The target is a cyclic-phosphate processing Receiver domain-containing protein from Campylobacterales.

Target sequence: MRCMEWKLYLDDIRTPKDPTFVISRTVKDAQNLILTCGVPMFISFDHDLGMDNTLKVHPSGYDFAKWLVEMDMDGIISIPKNFTFIVHSANPVGAENIRIYLHTYMEFKYNEVKAQ

Starting nanobody binder, numbered sequentially along the chain: DVQLVESGGGLVQAGGSLRLSCAASGFTFSDYFMYWGRQAPGKGREWVSGIGRLRSSTAYASSVKGRFTISRDNAKNTLYLQMNNLKPEDTALYYCVKVGVPPGSQPVPPDEFLYWGQGTQVTVSS

Computed backbone of the complex, before any changes:
Amino acid sequence: MRCMEWKLYLDDIRTPKDPTFVISRTVKDAQNLILTCGVPMFISFDHDLGMDNTLKVHPSGYDFAKWLVEMDMDGIISIPKNFTFIVHSANPVGAENIRIYLHTYMEFKYNEVKAQ
Amino acid sequence: DVQLVESGGGLVQAGGSLRLSCAASGFTFSDYFMYWGRQAPGKGREWVSGIGRLRSSTAYASSVKGRFTISRDNAKNTLYLQMNNLKPEDTALYYCVKVGVPPGSQPVPPDEFLYWGQGTQVTVSS
Repeated sequence: MRCMEWKLYLDDIRTPKDPTFVISRTVKDAQNLILTCGVPMFISFDHDLGMDNTLKVHPSGYDFAKWLVEMDMDGIISIPKNFTFIVHSANPVGAENIRIYLHTYMEFKYNEVKAQ
Repeated sequence: DVQLVESGGGLVQAGGSLRLSCAASGFTFSDYFMYWGRQAPGKGREWVSGIGRLRSSTAYASSVKGRFTISRDNAKNTLYLQMNNLKPEDTALYYCVKVGVPPGSQPVPPDEFLYWGQGTQVTVSS
């Protein structure tokens, strides 16, 4: 299946009101979607994605952001120039890690914006 | 203890070349994307170049494309910036920058997530 323009909502529990979001409950599911359909124009990240039934913590929204950058840098996926995102996580430190990581990369990739 | 120690700066005439080095210690260098940043006198910091964990993935600010080359030697824990055809506007304090934390790490405050070295001064005379 080919996805022309799509939006991703990454959250282990919550569902967005906007029905046009594609929802992923784990990093693995989000990765598979991107490898199949390409990178969405918009991502809404959660940081904390819960635990499995053995109480092992799942990879986080930060781990997913890191994967996006690594795969784009290696040329396996292509993050669009007009890509945007928000972080809807209740974990403010984790949310800020995601924001810094992605903004730093996108600034180098597509923009001449001063480093913060 | 994380340490990033930049060297190789100096005074050079316009059109000249310099090679900057950044010696990294206190973390697994090969696990991190590395960046060069700079700050000109009286101005804010700006990003110059970045390099992925594997040496082939690089990105540059448009102002330096074609003139600067970032590279890394993971065996020596060293990041490099080859600067050619230098211009007076390249005059700045140049910093080696480490961004991020390892996969699965607990979130950290911004000043632990983004680490800048002390910098090495590059001055380009006309």

All structures and outcomes here are computed predictions, and none has been checked by experiment.

Problem: The starting nanobody is the incumbent, the best design so far. What do the binder replacements S57→N/V101→L predict for target engagement?

Solution: Probably stronger engagement, so this mutant becomes the incumbent. In CDR2, N57 keeps serine's packing against target M73 and hydrogen bond to target D74, but drops the bond to M73's backbone. In CDR3, L101 retains valine's backbone hydrogen bond and packing with target Y62. The larger leucine may cover that ring better, but the contacts do not explain the gain, and the framework even loses contacts with target A115.

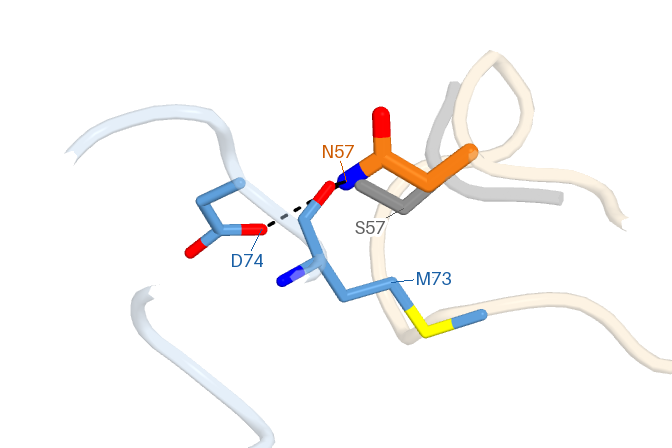
S57→N beside target M73 and D74, with the old side chain gray, the new one orange and target residues blue. Each close-up shows one of several predicted models, with close polar atoms joined by dashes; the description keeps to bonds found in a majority of the models.

Problem: True or false: G104→L/P107→I strengthens predicted binding.

Solution: False; predicted binding is far weaker, and the mutant has no reliable placement on the target. In the incumbent's CDR3, the backbone of G104 hydrogen-bonds to target D63, while P107 rests against target H47, V93 and G94. Glycine permits unusual turns and proline restrains the chain, so either replacement could distort the loop.

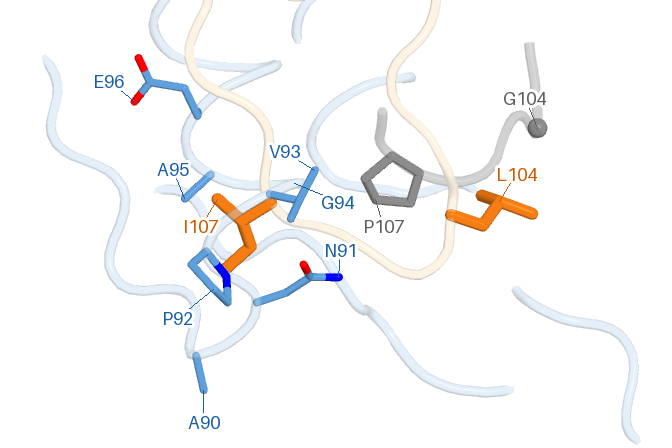
G104→L/P107→I overlaid on the incumbent's pose, with target residues A90 through E96.

Problem: With P102→M/P107→L, is predicted binding increased, decreased or unchanged?

Solution: Decreased sharply, with no dependable model of the complex. Binder P102 only grazes target Y62, whereas P107 sits against three target residues. Both replacements are hydrophobic, but removing two prolines may leave CDR3 too flexible to settle there. Their separate effects are unknown.

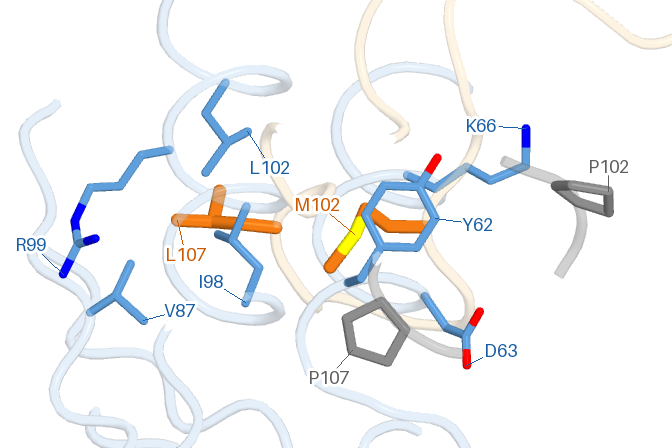
P102→M/P107→L overlaid on the incumbent's pose, with target residues including Y62, D63 and K66.

Problem: Relative to the incumbent, would E112→T be expected to raise or lower binding?

Solution: Lower it, most likely. Neither glutamate nor threonine makes a lasting target contact at this CDR3 position, yet binder N57 loses its hydrogen bond to target D74. The glutamate may support the loop indirectly, though the contacts reveal no mechanism.

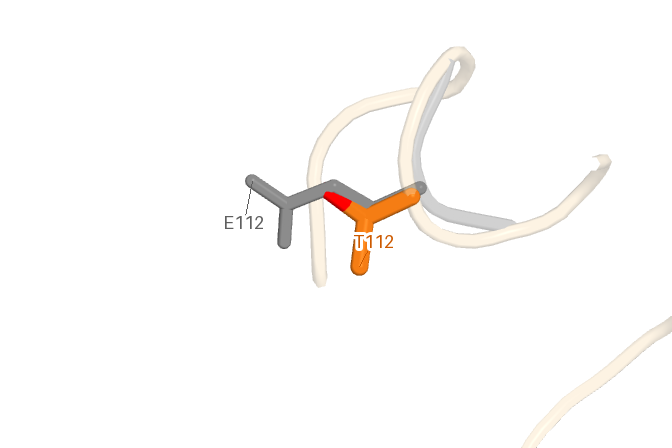
E112→T, with no target residue near enough to be drawn.

Problem: What consequence do you predict from P110→R for target engagement?

Solution: Probably stronger engagement, and the incumbent now carries R110. The proline in CDR3 lies against target I100. Arginine preserves that packing and adds a salt bridge to target E96. It appears to suit this stretch of helix because its hydrocarbon stem can cover the isoleucine while its positive tip reaches the acid.

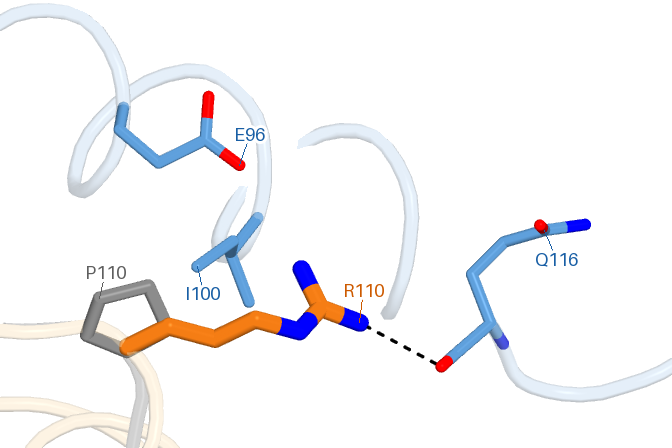
P110→R with target E96, I100 and Q116.

Problem: True or false: T58→M/P103→E improves predicted binding.

Solution: False; predicted binding is essentially unchanged, and the incumbent stays. Position 58 in CDR2 has no persistent target contact with either side chain. In CDR3, P103 lies against target K66, whereas E103 lies against target D63. The glutamate forms no salt bridge with the lysine, so the mutant seems merely to trade one contact for another.

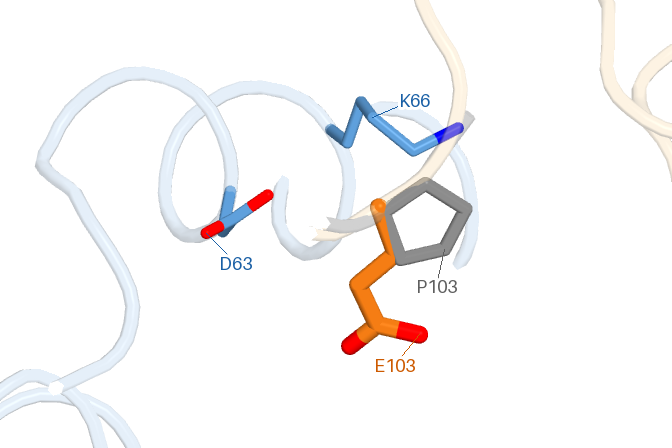
P103→E with target D63 and K66.

Problem: How would you classify predicted binding after Y35→D/P102→K: increased, decreased or unchanged?

Solution: Greatly decreased, and no convincing bound arrangement emerges. Binder Y35 in CDR1 presses against target T104 and F108. Aspartate would remove its ring and put a charge against a largely nonpolar patch, a plausible cause. However, lysine also replaces a CDR3 proline at the edge of target Y62, and that could contribute.

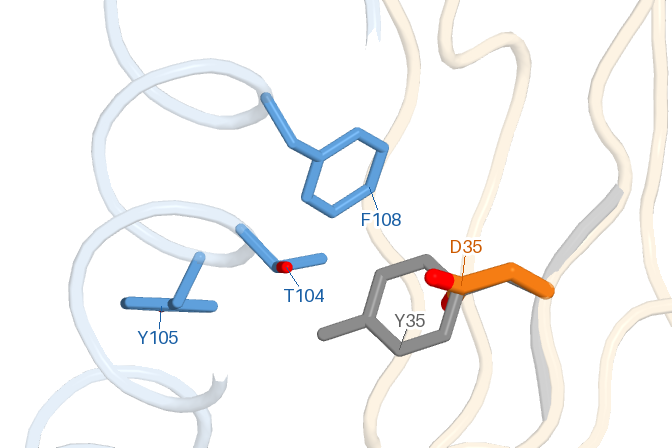
Y35→D overlaid on the incumbent's pose, with target T104, Y105 and F108.

Problem: Would you expect Y35→S/F113→H to raise or lower binding compared with the incumbent?

Solution: Lower it a great deal, most likely; the mutant's position on the target becomes uncertain. Serine is probably too short to cover target T104 and F108 as Y35 does. In CDR3, F113 nestles among target Y62, N97, I100 and Y101, a mostly hydrophobic site likely to suit phenylalanine better than the smaller, more polar histidine. Either loss could be responsible.

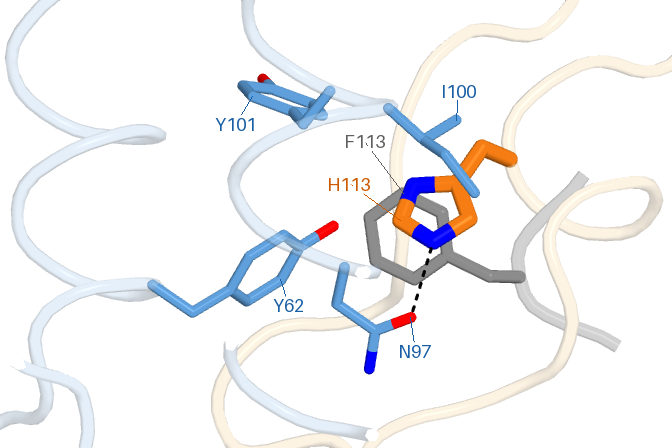
F113→H with target Y62, N97, I100 and Y101.

Problem: What is the likely consequence of R53→S/N57→S for target engagement?

Solution: Probably weaker engagement, so the incumbent holds. In CDR2, the salt bridge from R53 to target E70 becomes a hydrogen bond from serine. S57 still touches target M73 and hydrogen-bonds to D74, now packing against it too. Binder R55 gains a salt bridge to target D74, but binder R110 loses its bridge to E96. The new pairing apparently cannot make up for those lost.

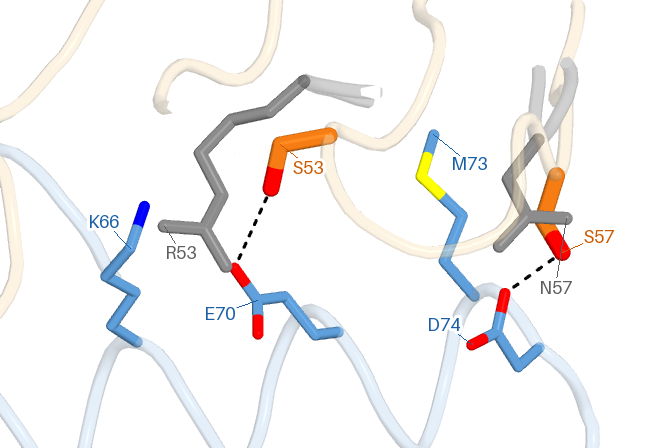
R53→S/N57→S with target K66, E70, M73 and D74.

Problem: True or false: F33→L/G50→N tightens predicted binding.

Solution: True, predicted binding improves, and both replacements join the incumbent. In CDR1, F33 touches target V69, E70, M73 and Y101, while L33 touches only M73. In CDR2, G50 scarcely reaches target F108, but N50 packs against it. Framework W47 also gains hydrogen bonds to the backbone of target V113 and K114. Redistributing bulk may seat the binder better, although neither replacement can be credited alone.

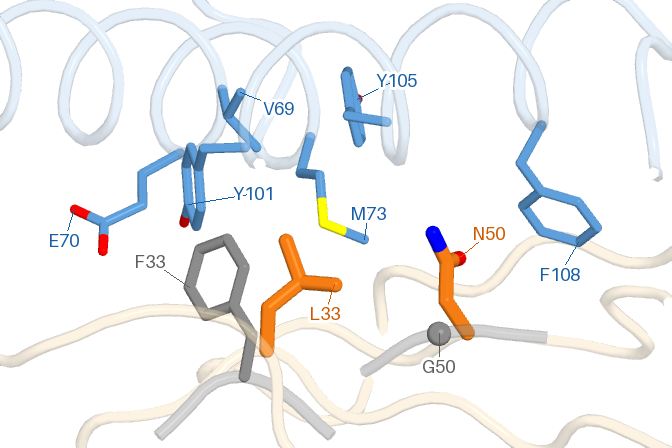
F33→L/G50→N with target V69, E70, M73, Y101, Y105 and F108.

Problem: Does V108→P leave predicted binding increased, decreased or unchanged?

Solution: Decreased steeply, with no trustworthy pose. V108 in CDR3 uses its backbone to hydrogen-bond with target N97. Proline lacks a backbone NH and restricts the chain's angles, so it may remove that bond or bend the loop away. This single replacement is enough to unsettle the modelled complex.

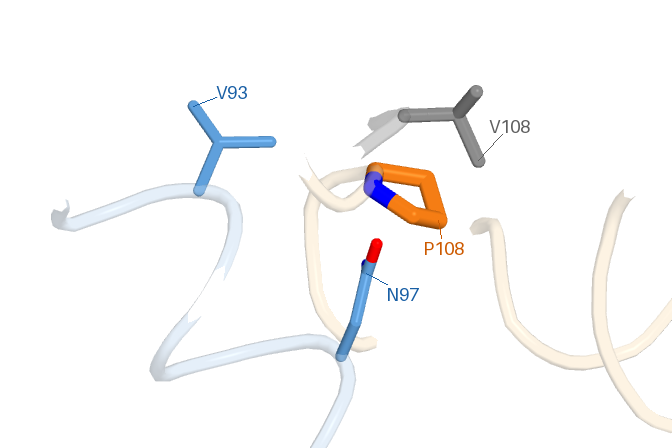
V108→P overlaid on the incumbent's pose, with target V93 and N97.

Problem: Against the incumbent, should L101→F/P107→N raise or lower expected binding?

Solution: Lower it severely, most likely, as the mutant finds no well-defined binding position. Binder L101 packs and hydrogen-bonds with target Y62, where phenylalanine might be too bulky. Asparagine brings a polar group and more flexibility to P107's spot by target H47, V93 and G94. Earlier mutants lacking P107 fare similarly, so the phenylalanine need not be at fault.

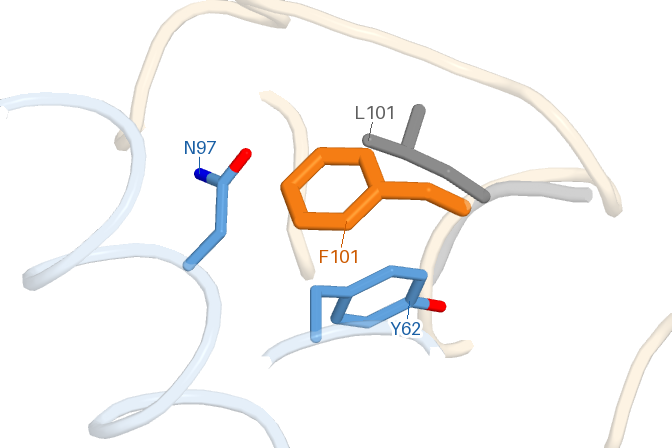
L101→F overlaid on the incumbent's pose, with target Y62 and N97.

Problem: What do you predict for target engagement with P107→T/R110→P?

Solution: Probably much weaker engagement, with no credible docking. Restoring P110 gives up the charge that pairs with target E96, but earlier designs dock with that proline. Suspicion therefore falls mainly on T107. Proline's compact, rigid ring may be what fits against target H47, V93 and G94, since hydrophobic and polar substitutes alike accompany large predicted losses.

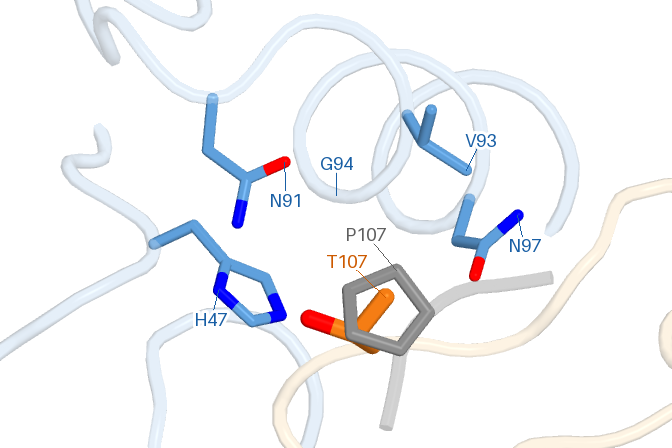
P107→T overlaid on the incumbent's pose, with target H47, N91, V93, G94 and N97.

Problem: True or false: D31→I/R53→L strengthens predicted binding.

Solution: False; predicted binding gets weaker. Position 31 in CDR1 only brushes target K66, whether aspartate or isoleucine. L53 hardly reaches target E70 and cannot form arginine's salt bridge, and added packing between binder N57 and target D74 does not compensate. Both mutants lacking R53 fall behind, suggesting that its charge matters, though each carries a second replacement.

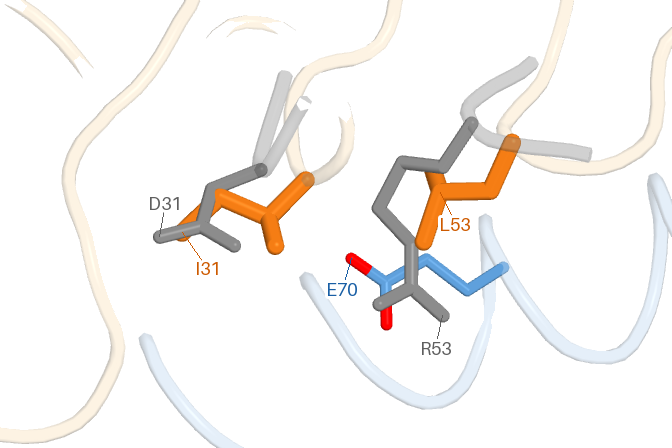
D31→I/R53→L with target E70.

Problem: Would you classify the predicted effect of N57→S on binding as increased, decreased or unchanged?

Solution: Unchanged, or nearly so, and the incumbent keeps N57. Both small polar residues touch target M73 and hydrogen-bond to D74. Serine lacks the bond that asparagine makes to M73's backbone in this incumbent, while binder N50 picks up contact with M73. This tolerance suggests that V101→L drives the first mutant's gain and R53→S the loss with R53→S/N57→S, although the backgrounds differ.

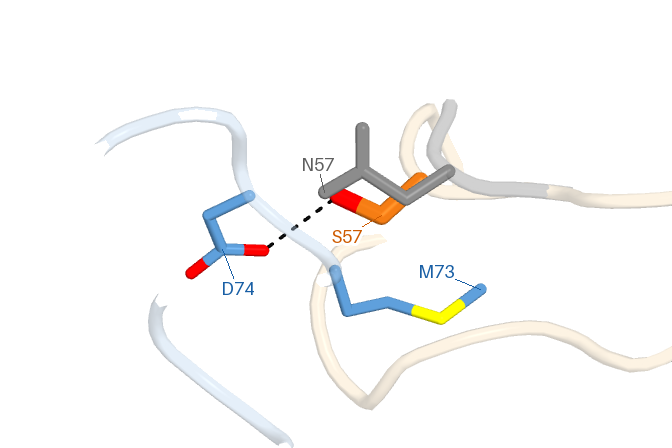
N57→S with target M73 and D74.

Problem: Relative to the incumbent, would L33→F be expected to raise or lower binding?

Solution: Lower it drastically, most likely; the complex is no longer modelled with confidence. Binder L33 touches only target M73, and phenylalanine makes more contacts in earlier designs. Those designs, however, have glycine at binder position 50. With asparagine there, the ring may be crowded, so the two positions appear to depend on each other.

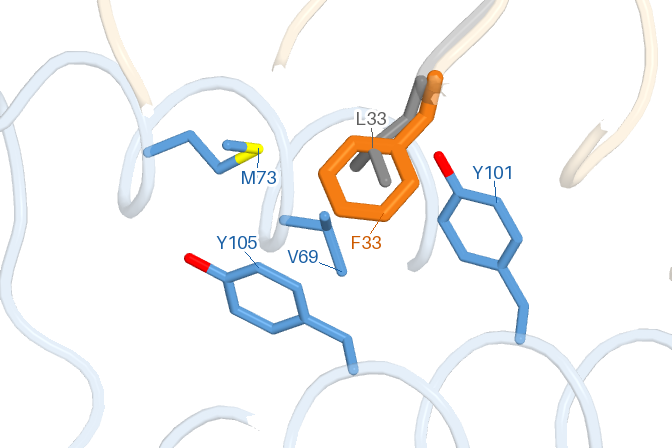
L33→F overlaid on the incumbent's pose, with target V69, M73, Y101 and Y105.

The best design overall carries F33→L/G50→N/S57→N/V101→L/P110→R. It has a confidently modelled interface and is predicted to bind far better than the starting nanobody.

Final sequence: DVQLVESGGGLVQAGGSLRLSCAASGFTFSDYLMYWGRQAPGKGREWVSNIGRLRSNTAYASSVKGRFTISRDNAKNTLYLQMNNLKPEDTALYYCVKVGLPPGSQPVPRDEFLYWGQGTQVTVSS

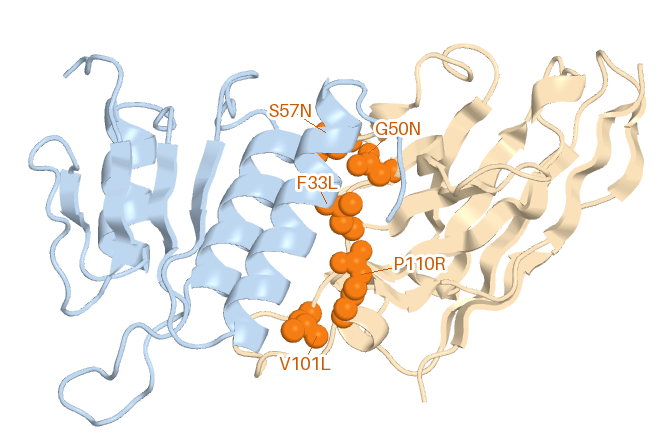
The whole final complex, with the target pale blue, the binder pale orange and side chains that differ from the start as orange spheres.

For this target, the predictions favor hydrophobic cover over its exposed helices. Binder F113 sits among target Y62, N97, I100 and Y101, with binder L101 against Y62. The aromatic binder residues Y35 and W47 cover target T104 and F108, and W47 also bonds to the backbone of the target's tail. With N50 against target F108, binder position 33 favors leucine over phenylalanine.

The target's acids appear to want long, positive partners: binder R110 for E96 and, less directly shown, R53 for E70. Either serine or asparagine at binder position 57 serves target D74. CDR3 seems to need its shape preserved, with P107 against target H47, V93 and G94, and the backbones of G104 and V108 available to target D63 and N97.

The predictions argue against proline at binder position 108, phenylalanine at 33 alongside N50, and threonine in place of E112, despite its lack of steady target contact. On evidence from paired replacements, they also discourage replacing P107, removing the charge of R53, or exchanging Y35 and F113 for smaller polar residues.